The target was HlyU, a bacterial transcriptional activator, and the sequence used may represent one domain of it.

Target sequence: MSFLKRLFGGGGGGEAAEPGNAAPAKQVEHKGFTISATPYKADGQYQTCGVVSKEVDGVVKEHKFIRADRFAGLDDAVDISIKKGIQLVDEQGERIFG

Starting minibinder, 88 residues: ESDLETMKRMFRKMKKAKKEMIKSPSSKNSDKFYNLKDGLQDILEQMGLKINVEGLSDEEFERIMKRYKPSKSQVKFAKQNLKIIESQ

A model of the two together, with the target as the first chain:
């Protein structure tokens, strides 16, 4: 489990996240990877944040990421989180999982 | 800690995380490296720079931070990233 689990699960703040970890705001499939946008509100803005995952040899592997862009609007943060996840898959592929 | 020192610490941790990932591949070490690298790369791009952060020496990185001076938002992001990395 990645270091980002604490941040996602314990991000605290005034987001309407449900107990039991909210479903991602958006998911897309790209080259066999699942990219999930999970932006969170901090200091009045939404932080770009997401998860790249794929089932490899019967095991679901994940890479959780936080990127530097922040937005006042949730939709913008979602769109950029997806874009960054797609870029990560294109650049690194399965190397992202170690 | 000054803003410059925060940025330099993030950069040094990225280089250390890269070495650790190469020496001992794991999802934990990969997550650490890629989050540091991508975060720094985002900051450089926000500064308008098309420079690969992995190709910079310590001295080159410091010169960039002094010349382009990260915004308060960028330093705050760096501190948050470092806090997450260092809490593991």
């Amino acid at each position: 489990m990645s270091f980002l689990k604490r941040l996602f699960g314990g991000g605290g703040g005034g987001e309407a996240a449900e107990p039991g970890n909210a479903a991602p705001a958006k998911q897309v499939e790209h080259k066999g990877f699942t990219i999930s946008a999970t932006p969170y509100k901090a200091d009045g803005q939404y932080q770009t944040c997401g998860v790249v995952s794929k089932e490899v040899d019967g095991v679901v592997k994940e890479h959780k990421f936080i990127r530097a862009d922040r937005f006042a609007g949730l939709d913008d943060a979602v769109d950029i989180s997806i874009k960054k996840g797609i870029q990560l898959v294109d650049e690194q592929g399965e190397r992202i999982f170690g | 800690e000054s803003d410059l020192e925060t940025m330099k610490r993030m950069f040094r941790k990225m280089k250390k995380a890269k070495k650790e990932m190469i020496k001992s591949p794991s999802s934990k070490n990969s997550d650490k490296f890629y989050n540091l690298k991508d975060g720094l790369q985002d900051i450089l791009e926000q500064m308008g720079l098309k420079i690969n952060v992995e190709g910079l020496s310590d001295e080159e990185f410091e010169r960039i931070m002094k010349r382009y001076k990260p915004s308060k938002s960028q330093v705050k992001f760096a501190k948050q990233n470092l806090k997450i990395i260092e809490s593991q």

The site on the target comprised a strand running through His63 and Ile66, the following loop from Arg67 to Arg70, and a helical surface bearing Lys84, Gln92 and Ile96. The binder laid helix 2 across all three, while helix 4 met the end of the strand and the loop. All structures and binding outcomes here were computed, and none was measured. Each mutant was compared with the baseline, the best design up to that point.

## Mutant 1: Y34L and Q46R

The Y34L/Q46R variant was predicted to bind far less tightly than the starting design. On binder helix 2, Tyr34 had rested against the target's Gln92 and Ile96 and hydrogen-bonded to Gln92, while Gln46 had hydrogen-bonded to the target's Asp69. The mutant could not be placed reliably on the target, so its contacts were unknown, and neither swap could be blamed alone. Both were dropped.

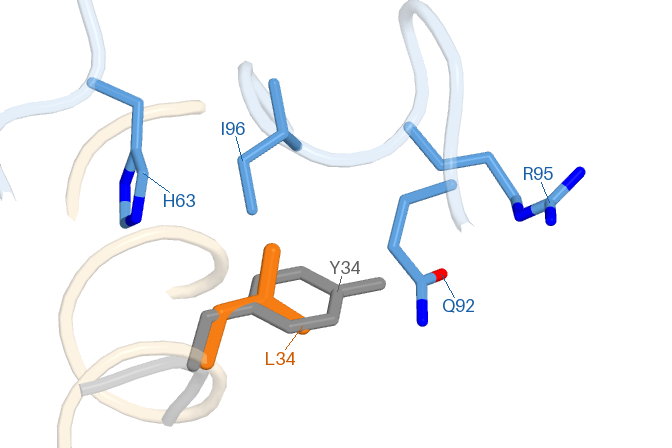
Y34L laid onto the earlier design's pose near target His63, Gln92 and Ile96, with the old side chain gray, the new one orange and target residues blue. Only one of the repeated predictions is pictured each time, with dashes for its possible hydrogen bonds; the text follows the consensus of the predictions, so the two can differ.

## Mutant 2: D31N

The D31N variant probably bound less strongly, according to the prediction, and was set aside. Like the aspartate it replaced on helix 2, Asn31 touched and hydrogen-bonded to the target's His63. The binder's Ser27 and Ser30 even gained hydrogen bonds to the target backbone, so the contacts did not explain the decline.

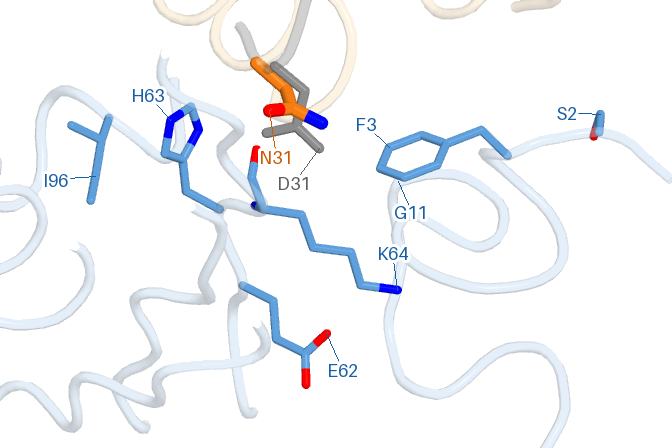
D31N beside target Glu62, His63 and Lys64.

## Mutant 3: D31Q

The predicted consequence of D31Q was strengthened binding. The binder's Gln31 still lay against the target's His63, but exchanged the hydrogen bond to that residue for one to the backbone of Lys64, which it also packed against. Since asparagine had removed the same charge without benefit, glutamine's extra reach was the likelier cause. This mutant became the baseline.

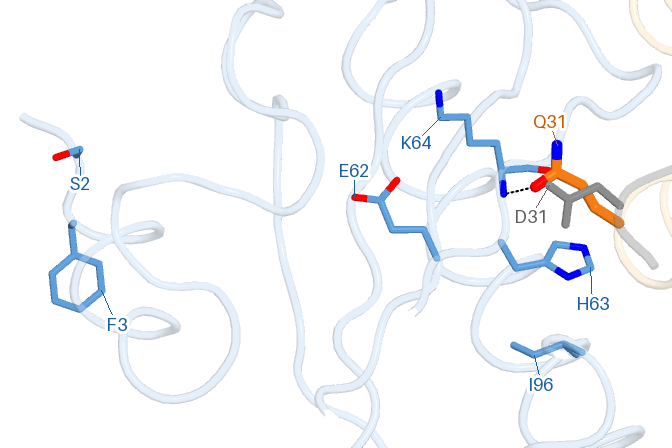
D31Q with target Glu62, His63, Lys64 and Ile96.

## Mutant 4: S27A and S73Q

Together, S27A and S73Q stabilized the modelled complex. On helix 2, Ala27 retained serine's packing and backbone-to-backbone hydrogen bond with the target's Phe97. On helix 4, Gln73 leaned on the target's Arg70, which serine had only grazed. Either that added contact or alanine's preference for helices could have helped, and both swaps were carried forward.

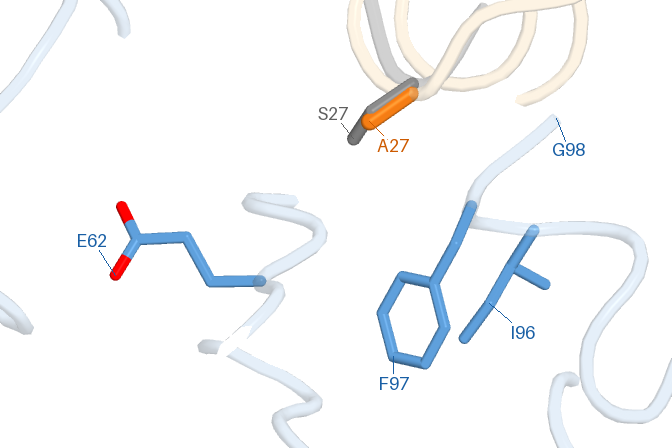
S27A near target Ile96, Phe97 and Gly98.

## Mutant 5: S30I and K76H

Predicted affinity after S30I and K76H was essentially unchanged. On helix 2, Ile30 gave up serine's hydrogen bonds to the backbone of the target's Arg95 and Gly98, and packed against Ile96 and Gly98. On helix 4, His76 replaced a salt bridge to the target's Asp43 with hydrogen bonds to Asp43 and Arg70. The swaps may each have been neutral or may have cancelled out. The baseline stayed.

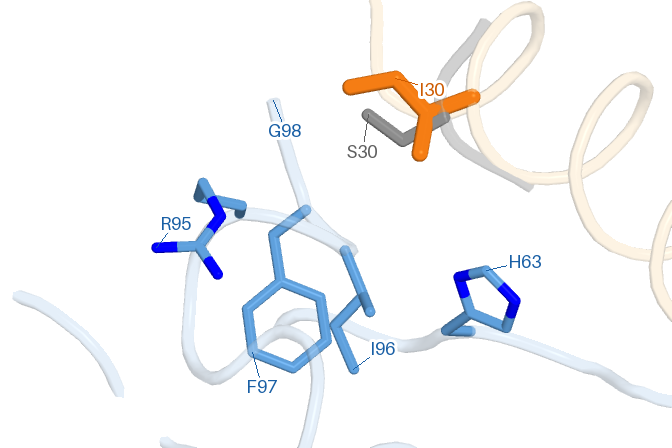
S30I among target Arg95, Ile96, Phe97 and Gly98.

## Mutant 6: D38A and F77L

The D38A/F77L variant was expected to bind much less tightly than the baseline, and was not kept. Ala38 on helix 2 lost aspartate's salt bridge to the target's Arg67. On helix 4, Phe77 had covered the target's Ile66, Arg67 and Ala68, whereas leucine only brushed Ala68 and Asp69. The binder also shifted, and its Ala27 lost hold of the target's Phe97. Either swap could have unseated it.

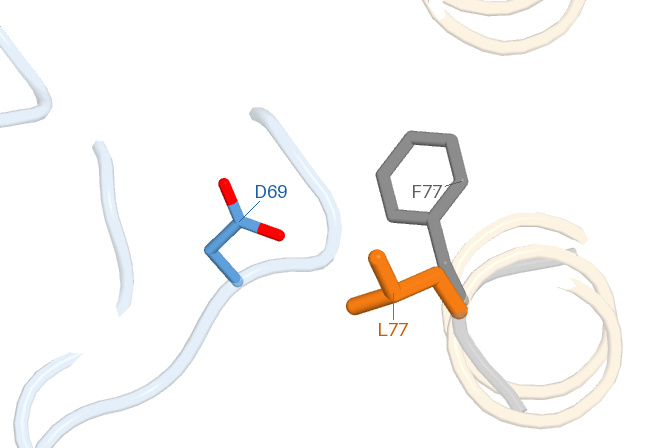
F77L near target Asp69, with the old binder laid onto the new pose.

## Mutant 7: S30A

The S30A variant was predicted to bind far more strongly. The binder's Ser30 had touched the target's Ile96 and hydrogen-bonded to the backbone of Arg95 and Gly98. Alanine lost those bonds but nestled against both Ile96 and Phe97, and the binder's Tyr34 gained contact with the target's Ile96. A small, helix-favoring methyl group plausibly suited this nonpolar patch better than a hydroxyl, which must shed water to be buried. Ala30 entered the baseline.

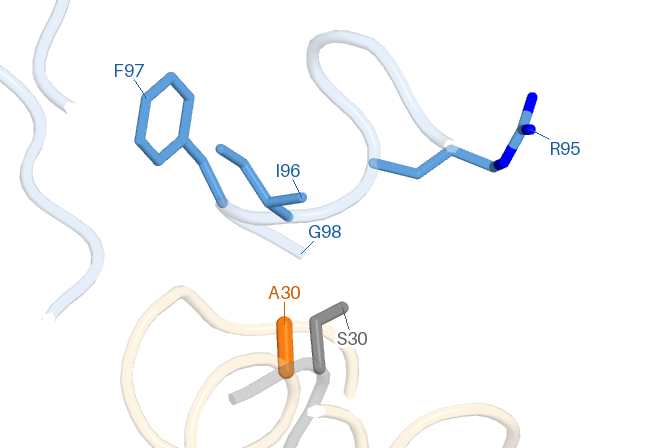
S30A beside target Arg95, Ile96, Phe97 and Gly98.

## Mutant 8: E45D and F77N

In the computation, E45D with F77N greatly destabilized the complex, and both were discarded. Glu45 on helix 2 had made no consistent target contact, while the binder's Phe77 had lain across target residues Ile66 to Ala68. No dependable bound arrangement emerged for the mutant. Trading the aromatic ring for a small polar amide was the more plausible cause, although that swap was not isolated.

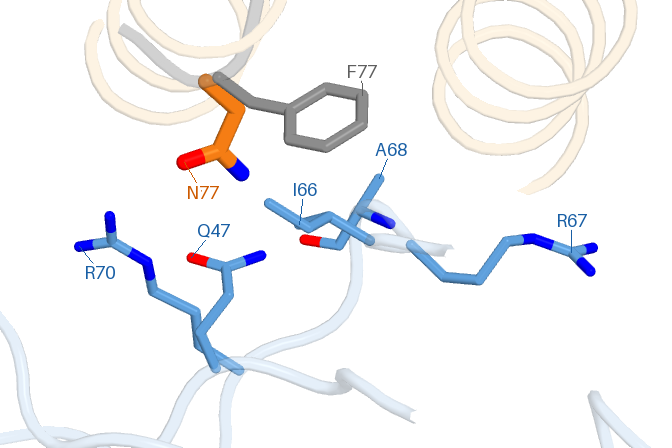
F77N laid onto the earlier design's pose near target Ile66, Arg67 and Ala68.

## Mutant 9: A30S and Q80R

Computed affinity after A30S and Q80R was sharply reduced, so the baseline held. The binder's Ser30 recovered a hydrogen bond to the backbone of the target's Arg95 but lost contact with Phe97. On helix 4, Gln80 had touched the target's Leu4 and hydrogen-bonded to Tyr40, whereas arginine merely lay against Tyr40. Reversing S30A might have accounted for the loss by itself, leaving arginine's effect uncertain.

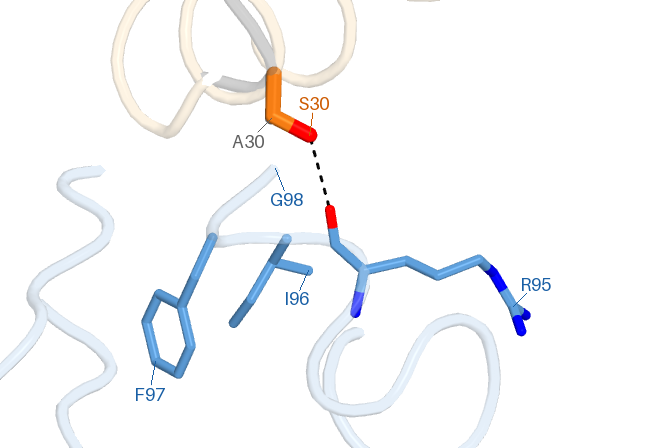
A30S with target Arg95, Ile96 and Phe97.

## Mutant 10: D42E

The D42E variant was predicted to hold the target far less tightly, and was rejected. Asp42 on helix 2 had formed salt bridges with the target's Arg67 and Lys84 and a hydrogen bond to the backbone of Ala68. With glutamate, the binder's placement became too uncertain to read contacts from. Because the charge was conserved, the result suggested that this network depended on aspartate's shorter length.

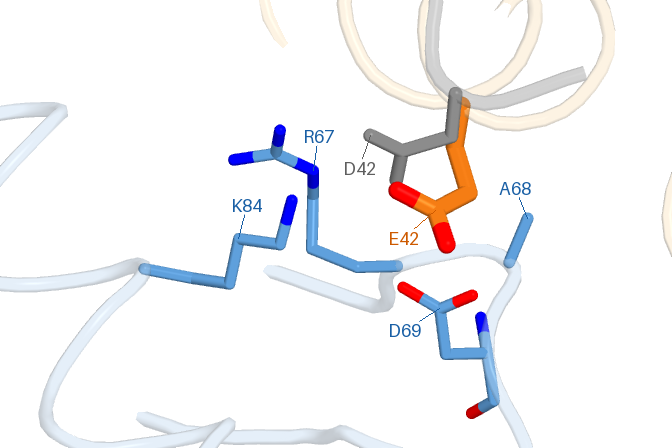
D42E laid onto the earlier design's pose near target Arg67, Ala68, Asp69 and Lys84.

## Mutant 11: D38Y and N81V

The modelled consequence of D38Y with N81V was stronger binding, and both joined the baseline. The binder's Asp38 had paired with the target's Arg67 but sat near the similarly charged Glu91. Tyrosine spread over the target's Arg67, Leu88 and Glu91 and hydrogen-bonded to Glu91 and Gln92. On helix 4, Val81 just reached the target's Ile66, where asparagine had made no lasting contact. Broader packing and relief of repulsion pointed to tyrosine, though valine's share was not separated.

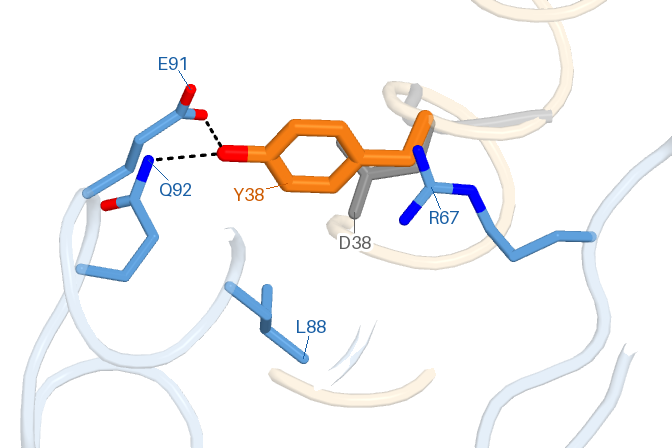
D38Y among target Arg67, Leu88, Glu91 and Gln92.

## Mutant 12: Y34D and F77D

Combining Y34D and F77D severely destabilized the predicted complex, and neither was retained. The binder's Asp34 touched the target's His63 and Leu88 but lost tyrosine's contacts with Gln92 and Ile96. Its Asp77 only skimmed the target's Ala68 and Arg70, giving up phenylalanine's packing. Placing carboxylates near nonpolar surfaces was probably costly, but the cost could not be divided between the swaps.

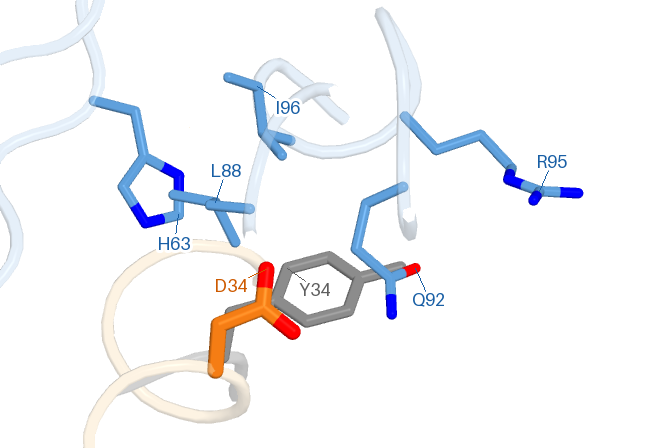
Y34D near target His63, Leu88, Gln92 and Ile96.

## Mutant 13: Q31E and Q73S

Expected affinity after Q31E and Q73S was about the same, leaving the baseline in place. The binder's Glu31 reproduced glutamine's packing against the target's His63 and Lys64 and its hydrogen bond to the Lys64 backbone, supporting the idea that length mattered more than charge there. The binder's Ser73 lost only faint contacts with the target's Ala68 and Arg70.

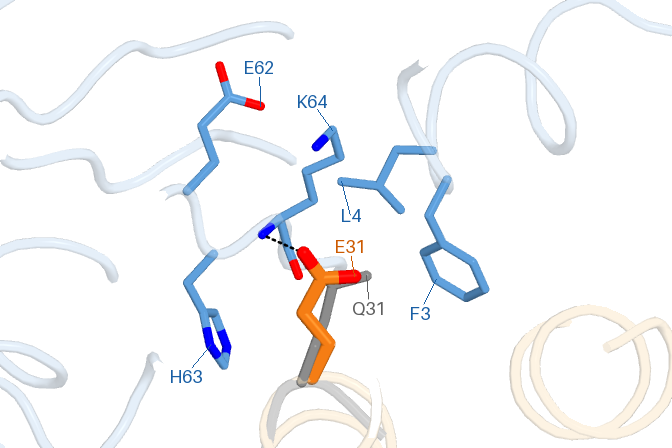
Q31E beside target Glu62, His63 and Lys64.

## Mutant 14: A30W and K37Y

The A30W/K37Y variant was expected to bind less tightly than the baseline, and was dropped. The binder's Trp30 lay against the target's Arg95 and Gly98 instead of Ile96 and Phe97, suggesting that it was too bulky for alanine's niche. Also on helix 2, Tyr37 made no persistent target contact, where lysine had lightly touched the target's Gln92. Neither swap was tested alone.

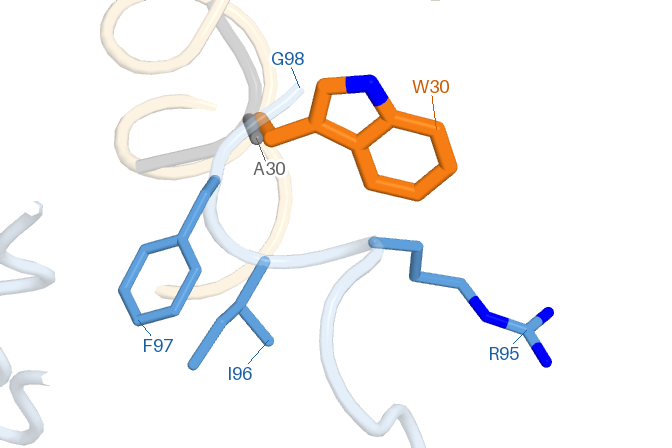
A30W with target Arg95, Ile96, Phe97 and Gly98.

## Mutant 15: Y38M and F77K

As modelled, the Y38M/F77K variant probably bound far less strongly. The binder's Met38 kept contact with the target's Arg67 but none with Leu88, Glu91 or Gln92. Its Lys77 still touched the target's Ala68 and gained a salt bridge to Asp69, but left Ile66 and Arg67. The new charge pair apparently could not make up for losing both rings, and the baseline stood.

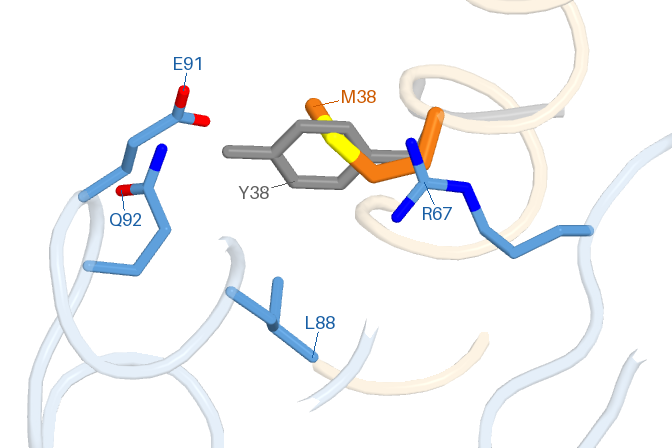
Y38M near target Arg67, Leu88, Glu91 and Gln92.

## Mutant 16: Y38R

The computed consequence of Y38R was greatly weakened binding, so tyrosine stayed. The binder's Arg38 formed a salt bridge with the target's Glu91, but brought its positive charge against Arg67 and lost the contacts with Leu88 and Gln92. Aspartate had faced the mirror-image problem. With opposite target charges flanking this position, a neutral ring seemed to fit better than either charge.

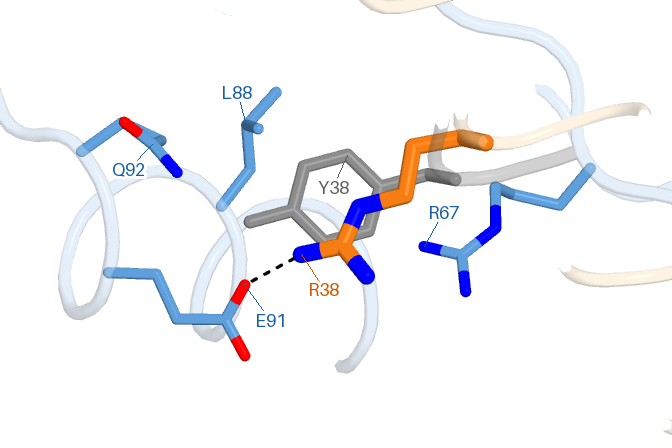
Y38R among target Arg67, Leu88, Glu91 and Gln92.

## Mutant 17: Y34N

Y34N left the predicted stability of the complex about the same, and was not adopted. The binder's Asn34 lost tyrosine's packing against the target's Gln92 and Ile96, yet still touched His63 and hydrogen-bonded to Gln92. The ring therefore appeared dispensable. A neutral hydrogen-bonding group may have mattered more, although leucine and aspartate had only been tried here alongside other swaps.

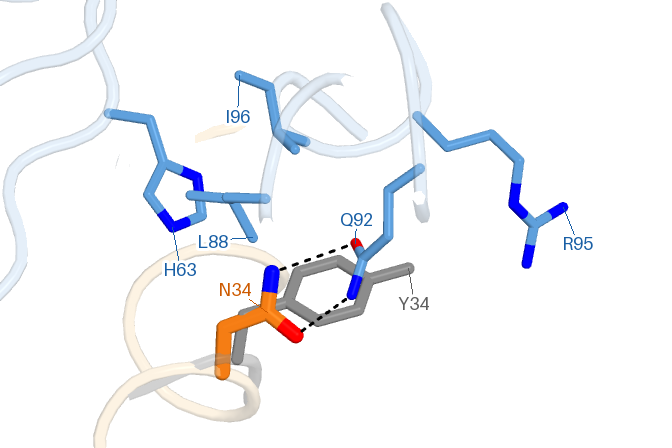
Y34N beside target His63, Gln92 and Ile96.

## The best design

Mutant 11 was the best overall. It carried S27A, S30A, D31Q, D38Y, S73Q and N81V, had a confidently modelled interface, and was predicted to bind far better than the start.

Final sequence: ESDLETMKRMFRKMKKAKKEMIKSPSAKNAQKFYNLKYGLQDILEQMGLKINVEGLSDEEFERIMKRYKPSKQQVKFAKQVLKIIESQ

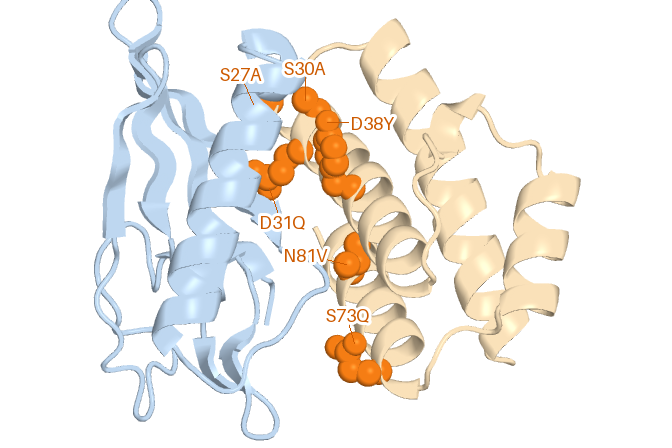
The whole final complex, with the target pale blue, the binder pale orange and side chains that differ from the start as orange spheres.

## What the target wanted

Along binder helix 2, the predictions favored a small nonpolar residue at position 30 against the target's Ile96 and Phe97, and a side chain of glutamine's length at 31 to reach the backbone of the target's Lys64. They favored tyrosine at binder position 38, spanning the target's Arg67, Leu88, Glu91 and Gln92, and aspartate at 42, bridging the target's Arg67 and Lys84. Binder position 34 accepted either tyrosine or asparagine as a partner for the target's Gln92. The binder's Asn35 hydrogen-bonded to the target strand's backbone but was never varied.

On helix 4, the predictions favored keeping Phe77 over target residues Ile66 to Ala68. Every mutant that replaced it fared far worse, though each carried a second swap. The clearest things to avoid in the binder were serine at 30, the shorter aspartate or asparagine at 31, arginine at 38 and glutamate at 42, with less direct evidence against bulk at 30 and a negative charge at 38. Overall, the predictions rewarded side chains of fitting size and reach more consistently than added salt bridges or hydrogen bonds.